Mutations in a minibinder against EspH

The target was EspH, an ESX-1 secretion-associated protein from Mycobacteriaceae. Its site combined largely nonpolar helical surfaces with a strand and adjoining loops, and the 68-residue binder met it mainly through two helices.

Target sequence: MPLIDPGDDWEDAGSDLDALVAPEEDPGPEIPVVQVTNPSGTITITANLDGSIARVALTPAVTRWTESELAAAITELAEVAAKRATAVMHVTVVEMFVAQGVDRTEAREFVSSNMPFATPAQADAALEELSARYAHEGR

Starting binder: PEPRPGESREEYLERVARLAARGTNRAAARFFRMAANGIIPPNASPRIRRVFEEDRPFFQFAARRLPN

Co-folded model of the target and the binder:
């Protein structure tokens, strides 16, 4: 596994997919596309449209957590955030095809068959599963 | 993953989050890079193929934002 991650997450990336579908190549403002907060409300992860992580925000409530506990919680939440980001891409690409005259059912089938994006239902299920563990375990 | 020497807690936790999301991000990036280079899925209908050809700048723009 490479530890060398592309360090230039500061590309002229717009998080606004409507601006990307619009006619211009002008880089739009950098707007986070997806925010996911854990069930206790103590950690929020902001992910760009491509699923890359833009920010990890902590509240003071986590200061009593061990580093290991915090890393594990962030790992789980980041996986959910990535799924939600690709689900936004799924919808966005389908709507782009439909705007260009592709039949909606055909567009959905094509995206599902050819693009590695979570569906909105899959992203919602991931968040619900995380919430169910919190209700059982209290974290 | 383990913290690195000299890495702040914030830097470490951001790296943990990026690693957790990497598999999903790489799949999306691969798709957009292929589209930006004019590689169109072979099962694309004529209308879908036309969208890839006419909106290539969109795919090129999106591909520039994705990690390698």
């Amino acid at each position: 596994m490479p530890l060398i991650d592309p360090g230039d997450d500061w590309e002229d990336a717009g998080s606004d997919l409507d601006a990307l579908v619009a006619p211009e190549e002008d880089p739009g403002p950098e707007i986070p596309v997806v925010q996911v907060t854990n069930p206790s409300g103590t950690i929020t992860i902001t992910a760009n449209l491509d699923g890359s992580i833009a920010r990890v925000a902590l509240t003071p409530a986590v200061t009593r957590w061990t580093e290991s506990e915090l890393a594990a919680a962030i790992t789980e939440l980041a996986e959910v955030a990535a799924k939600r980001a690709t689900a936004v891409m799924h919808v966005t690409v389908v709507e782009m095809f439909v705007a260009q005259g592709v039949d909606r059912t055909e567009a959905r089938e094509f995206v599902s068959s050819n693009m590695p994006f979570a569906t909105p239902a899959q992203a919602d299920a991931a968040l619900e599963e995380l919430s169910a563990r919190y209700a059982h375990e209290g974290r | 993953p383990e913290p690195r020497p000299g890495e702040s807690r914030e830097e470490y936790l951001e790296r943990v989050a990026r690693l957790a999301a990497r598999g999903t991000n790489r799949a999306a990036a691969r798709f957009f890079r292929m589209a930006a280079n004019g590689i169109i899925p072979p099962n694309a209908s004529p209308r879908i193929r036309r969208v890839f050809e006419e909106d290539r700048p969109f795919f090129q723009f999106a591909a520039r934002r994705l990690p390698n």

All structures and binding outcomes here were computational predictions, and none came from an assay. Each variant was made from the best design so far, the incumbent, and compared with it. Mutations always refer to binder residues.

1. F31L changed a first-helix phenylalanine that lay against target M115 and P116. According to the prediction, it made the binder worse at holding the target. The variant could not be placed reliably, so its contacts were unknown. The smaller leucine may have covered this target loop less well in the starting design, which remained the incumbent.

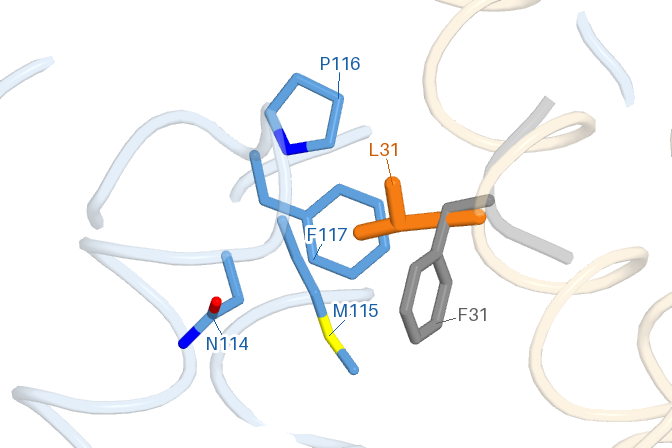
F31L beside target M115, P116 and F117, with the old side chain gray, the new one orange and target residues blue. Here and below, any dashes link polar atoms that lie close in one sampled model; the description keeps to bonds found in a majority of the models.

2. E14L+A21T altered two first-helix residues that touched target V56 and I53, respectively. The computed outcome was a large gain in binding, and both mutations were carried forward. L14 rested against target R55, while T21 hydrogen-bonded to the backbone of target G51 and contacted I53, A78 and A82. Threonine plausibly suited this spot by offering both a hydroxyl and a methyl group, although neither mutation was tested alone.

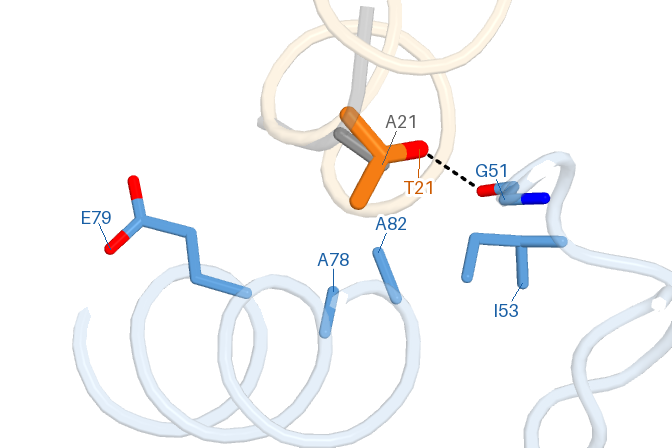
A21T among target G51, I53, A78 and A82.

3. N25I+A27E+L66K replaced an asparagine that hydrogen-bonded to target D50 and touched S52, an alanine against target P116, and a leucine against target D50. This binder underperformed the incumbent in predicted binding. I25 touched target G51 and S52 without the hydrogen bond, E27 stayed on P116, and K66 found no lasting partner. Binder T21 also lost its hydrogen bond, so several small losses may have added up.

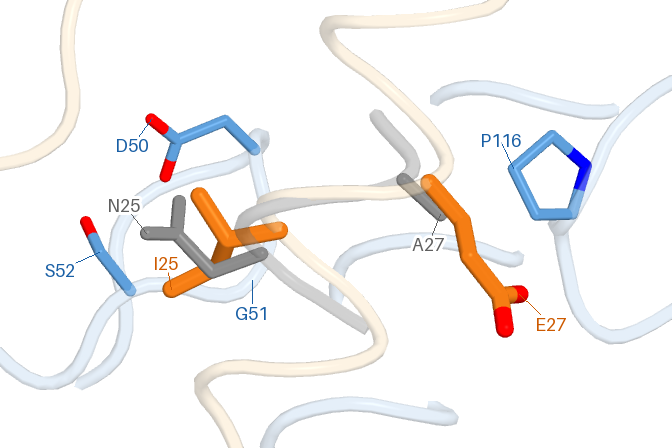
N25I+A27E with target D50, G51, S52 and P116.

4. R18L+A27K+F52N changed an arginine hydrogen-bonded to the backbone of target I53, the alanine on target P116, and a second-helix phenylalanine against target F97, F110 and M115. Binding was expected to be far weaker than the incumbent's. No dependable binding arrangement emerged. Putting a polar amide into a nonpolar cluster was a likely cause, though losing the arginine could also have mattered.

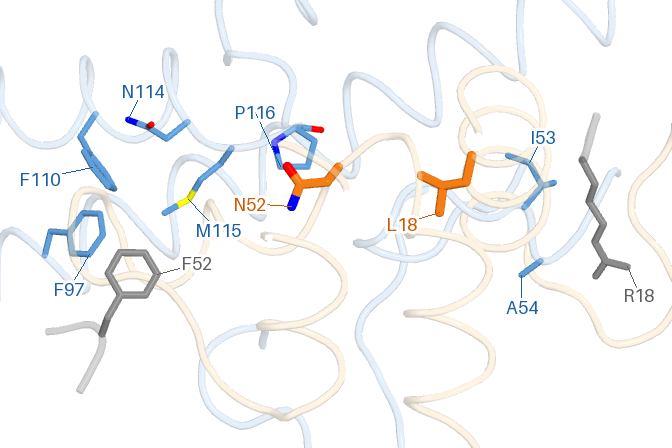
F52N and R18L overlaid on the earlier design's pose, near target I53, F97, F110 and M115.

5. L14V+F61Q shortened the leucine on target R55 and replaced a phenylalanine that had no persistent target contact. With these mutations, modelled binding went down. V14 touched target V56 instead, and Q61 remained unengaged. Valine's shorter reach or lower helix propensity may have been responsible, or F61 may have supported the binder's own fold.

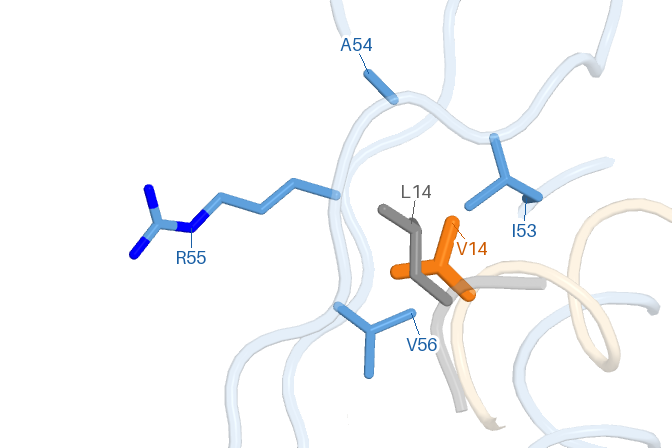
L14V beside target I53, A54, R55 and V56.

6. T21E replaced the threonine that bonded to the backbone of target G51 and sat among I53, A78 and A82. This form was predicted to grip the target far less tightly. Its position on the target was uncertain. Glutamate was probably too long, and its charge too costly to bury, in a space that had accepted alanine and threonine.

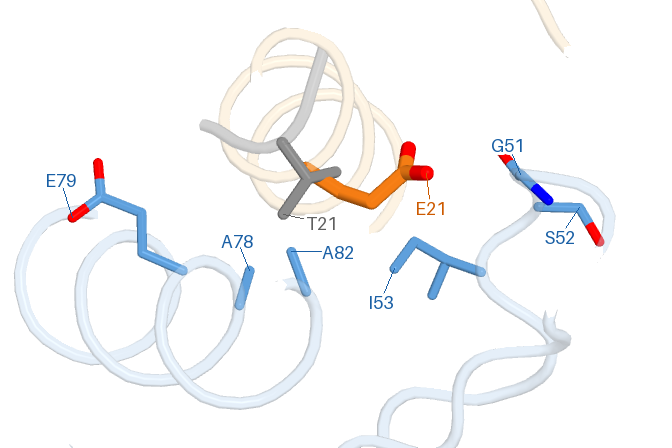
T21E with target G51, I53, A78, E79 and A82.

7. V51F+F52D changed a valine touching target M96, F97 and Q100, and the phenylalanine on target F97, F110 and M115. The prediction made this binder far worse at holding the target and gave no trustworthy pose. As in variant 4, a polar residue at binder position 52 probably disrupted nonpolar packing, but crowding by F51 could not be excluded.

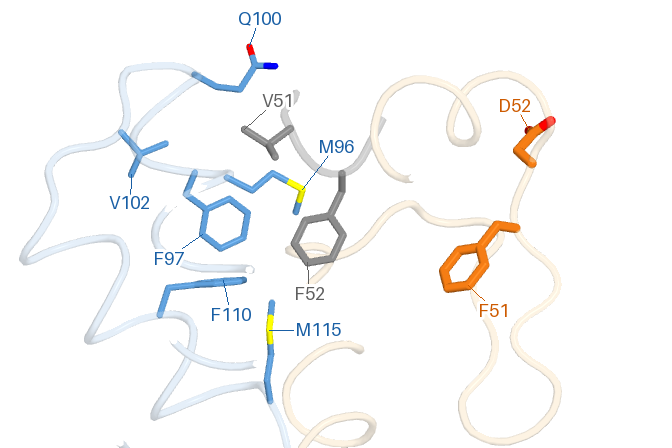
V51F+F52D superimposed on the earlier design's pose, near target M96, F97, Q100 and F110.

8. L66Y changed a loop leucine near the binder's C terminus that touched target D50. The outcome was a large predicted gain in binding, and the variant became the incumbent. Y66 kept the D50 contact and also reached target M89, while binder D55 gained a hydrogen bond to target Q100. The longer aromatic side chain apparently bridged two parts of the site, and methionine generally packs well against aromatic rings.

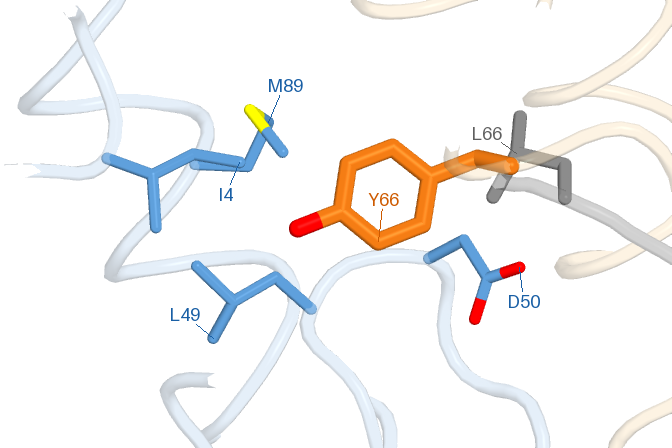
L66Y with target L49, D50 and M89.

9. N25S+F31L+V51A shrank three residues: the asparagine bonded to target D50, the phenylalanine on target M115, and the valine on target F97 and Q100. This binder outperformed the incumbent in computed binding, and all three mutations were kept. S25 touched target D50 and S52, L31 met M115, P116 and F117, and A51 retained the valine's partners. Leucine's wider contact may have helped, but F31L alone had been unfavorable in variant 1, so either its effect depended on context or the other two mutations outweighed it.

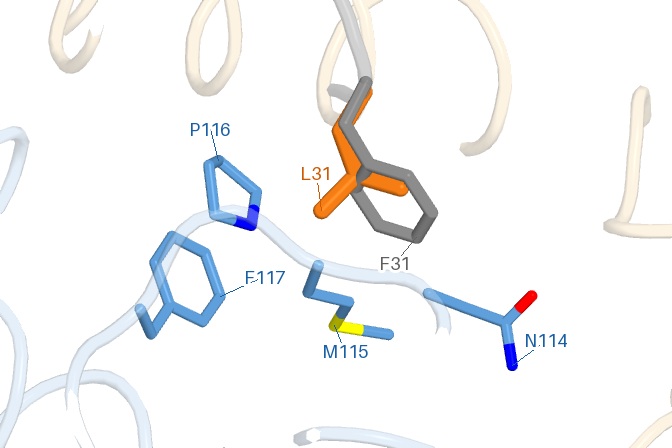
F31L against target N114, M115, P116 and F117.

10. L31I exchanged the leucine on target M115, P116 and F117 for its isomer. Expected binding was on par with that of the incumbent, which was retained. Binder I31 touched only target M115, while binder Y66 added target L49. The contacts did not clearly explain why the narrower coverage cost so little.

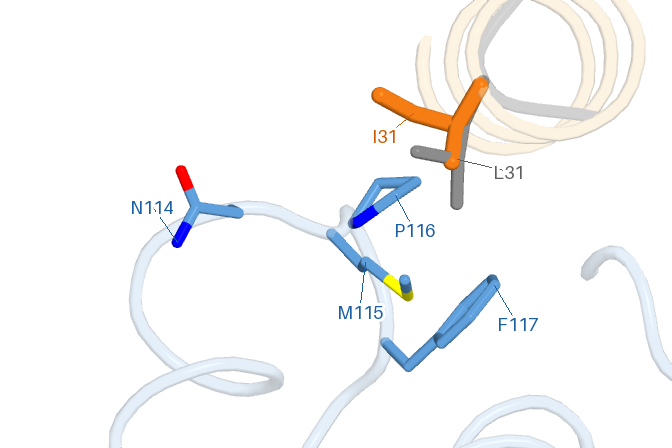
L31I beside target M115, P116 and F117.

11. E54R+D55E altered two second-helix residues that touched target Q100, with D55 also hydrogen-bonding to it and touching target M96. When both were applied, predicted binding stayed flat, and neither was kept. R54 added a hydrogen bond to Q100, and E55 reproduced the aspartate's contacts. The neutral target glutamine seemed to accept partners of either charge.

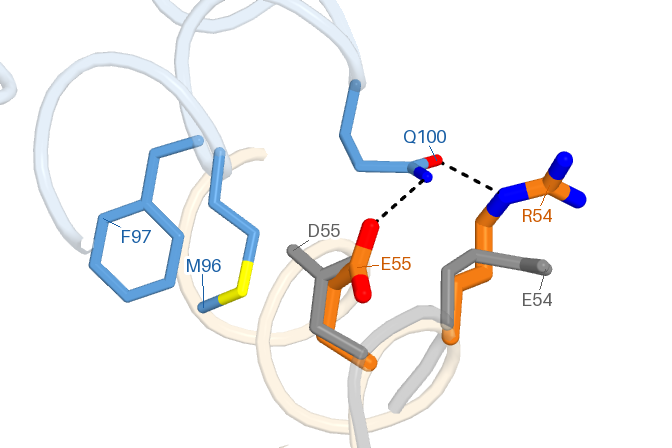
E54R+D55E with target M96, F97 and Q100.

12. E10D+L14F+D55S changed a glutamate that grazed target L58, the leucine on target R55, and the aspartate on target M96 and Q100. This form gripped about as tightly in the model and was not adopted. D10 remained marginal, F14 covered target A54 and R55, and S55 kept only M96. Either the hydrogen bond to Q100 mattered little or the added packing offset its loss.

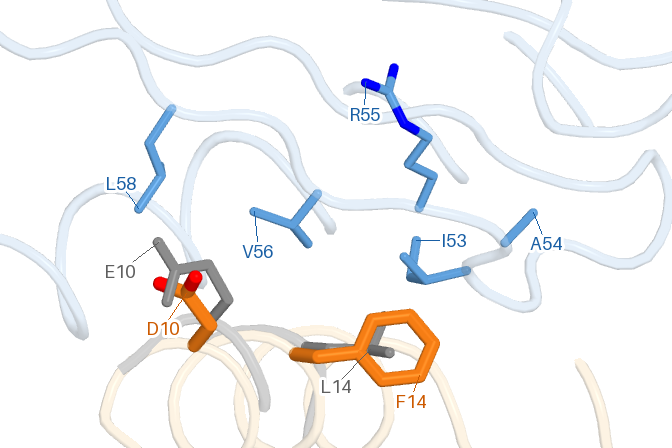
L14F and E10D along target A54, R55, V56 and L58.

13. L13A+E53R trimmed a leucine lying against target L58, L70 and I74 and reversed a charge that had no regular target partner. According to the prediction, the binder was no better or worse at holding the target, so the incumbent stood. A13 touched target V56, L58 and I74, and R53 stayed free. Alanine apparently preserved enough nonpolar contact here.

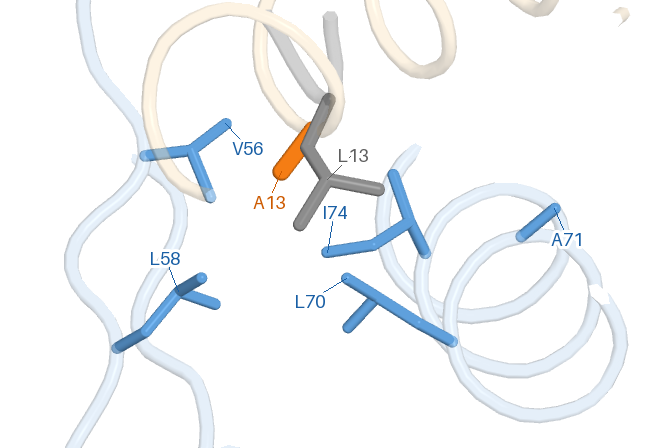
L13A among target V56, L58, L70 and I74.

14. Y12I+E54R+Y66L replaced a tyrosine on target E67 and A71, the glutamate on target Q100, and the tyrosine spanning target D50 and M89. The computed result was a loss of binding. I12 made no stable contact, R54 bonded to Q100, and L66 no longer reached M89. Undoing variant 8 probably contributed, perhaps along with the loss of Y12, whereas E54R had been tolerated in variant 11.

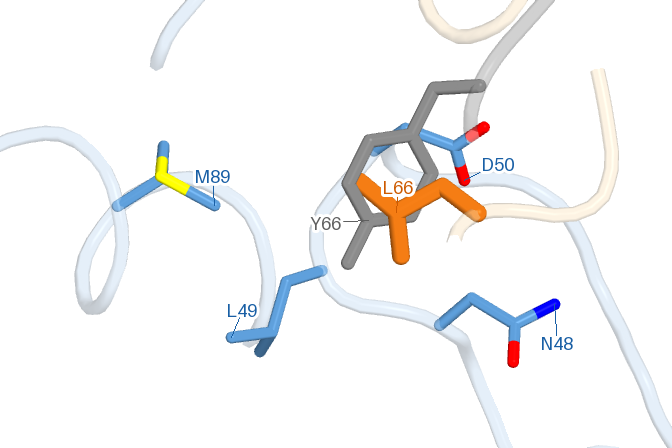
Y66L near target L49, D50 and M89.

15. R9A+T21A+F58V changed an arginine that brushed target V62, T63 and L70, the threonine bonded to target G51, and a phenylalanine on target T92 and M96. This binder fell far short of the incumbent in predicted binding. It shifted on the target, with A9 out of contact, A21 touching only I53 and V58 only M96. Losing the threonine's hydrogen bond and the aromatic packing likely loosened both helices, though the effects were not separated.

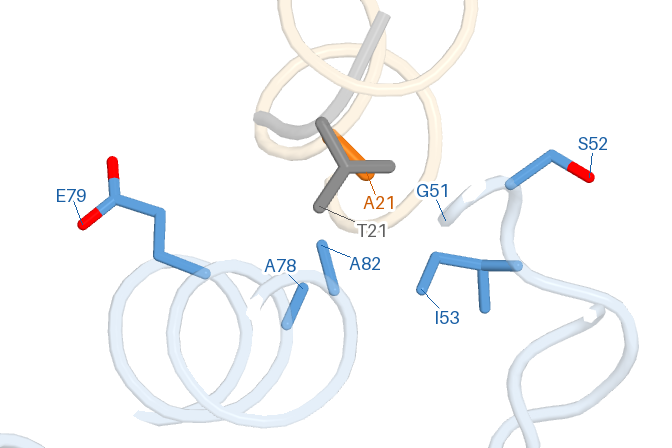
T21A with target G51, I53, A78 and A82.

16. I48Q+F52I+Y66N replaced an isoleucine on target V102, E106 and F110, the phenylalanine on target F97, F110 and M115, and the tyrosine on target D50 and M89. Binding was expected to be far weaker than the incumbent's. Q48 lay among nonpolar target F97, V102 and F110, I52 kept only F97, and N66 only D50. Removing two rings while placing an amide in nonpolar surroundings plausibly accounted for the drop.

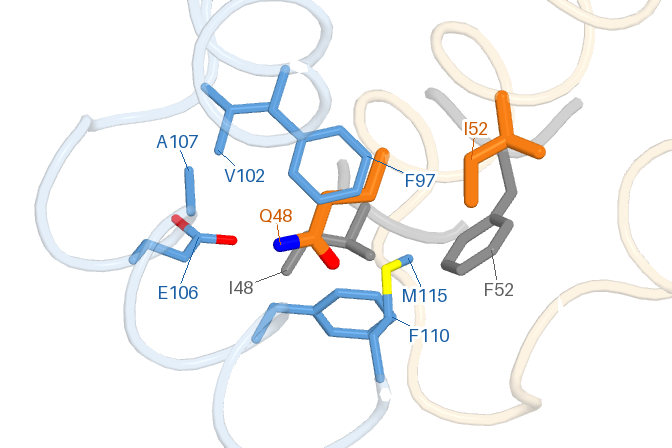
I48Q+F52I among target F97, V102, E106, F110 and M115.

17. A17L+S45A enlarged an alanine facing target I53 and removed a loop hydroxyl that hydrogen-bonded to target E106. With this pair, modelled binding went down sharply, and no reliable complex was obtained. Leucine may not have fitted where the first helix approached the target closely, and alanine could not have replaced the serine's hydrogen bond.

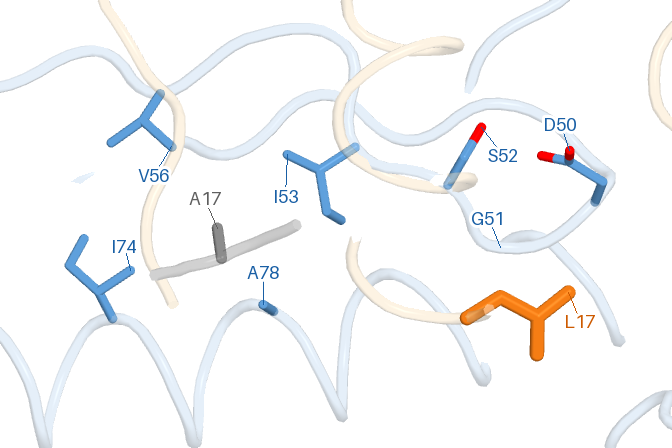
A17L laid onto the earlier design's pose, near target I53, V56, I74 and A78.

18. L31P replaced the first-helix leucine on target M115, P116 and F117. This form was predicted to grip the target far less tightly. P31 touched only P116, and the binder moved, losing contacts from Y12, L13 and L14 to target A71, I74 and R55. Proline lacks a backbone amide hydrogen and probably distorted the helix, since isoleucine had also lost contacts here without a similar penalty.

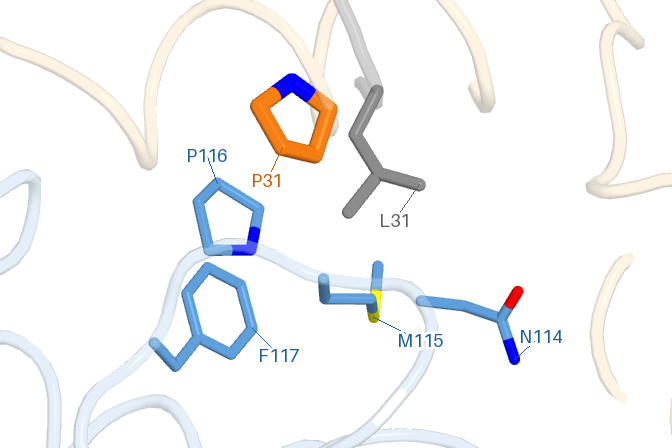
L31P beside target M115, P116 and F117.

The best design overall was variant 9, which carried E14L+A21T+N25S+F31L+V51A+L66Y and was predicted to bind far better than the start.

Final binder: PEPRPGESREEYLLRVARLATRGTSRAAARLFRMAANGIIPPNASPRIRRAFEEDRPFFQFAARRYPN

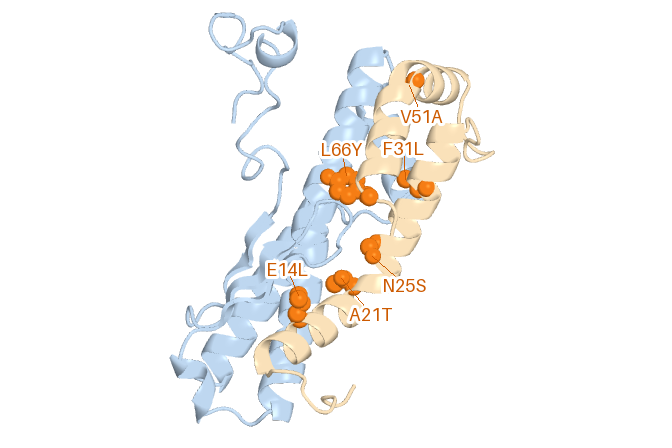
The whole final complex, with the target pale blue, the binder pale orange and side chains that differ from the start as orange spheres.

The predictions favored small side chains where the binder's first helix met target I53: alanine at 17 and threonine at 21, whose hydroxyl could reach the backbone of target G51. They favored aromatic residues elsewhere, most clearly tyrosine at 66, spanning target D50 and M89, and phenylalanine at 52, against target F97, F110 and M115. Support for F52 came only from combined mutations, as did that for keeping binder Y12, A17, R18, S45, I48 and F58. Leucine or phenylalanine served at binder position 14, and leucine or isoleucine at 31 in the final background, while positions 13, 54 and 55 tolerated the changes tried. The predictions argued against glutamate at 21 and proline at 31 and, less directly, against bulk at 17 and polar residues at 48 or 52.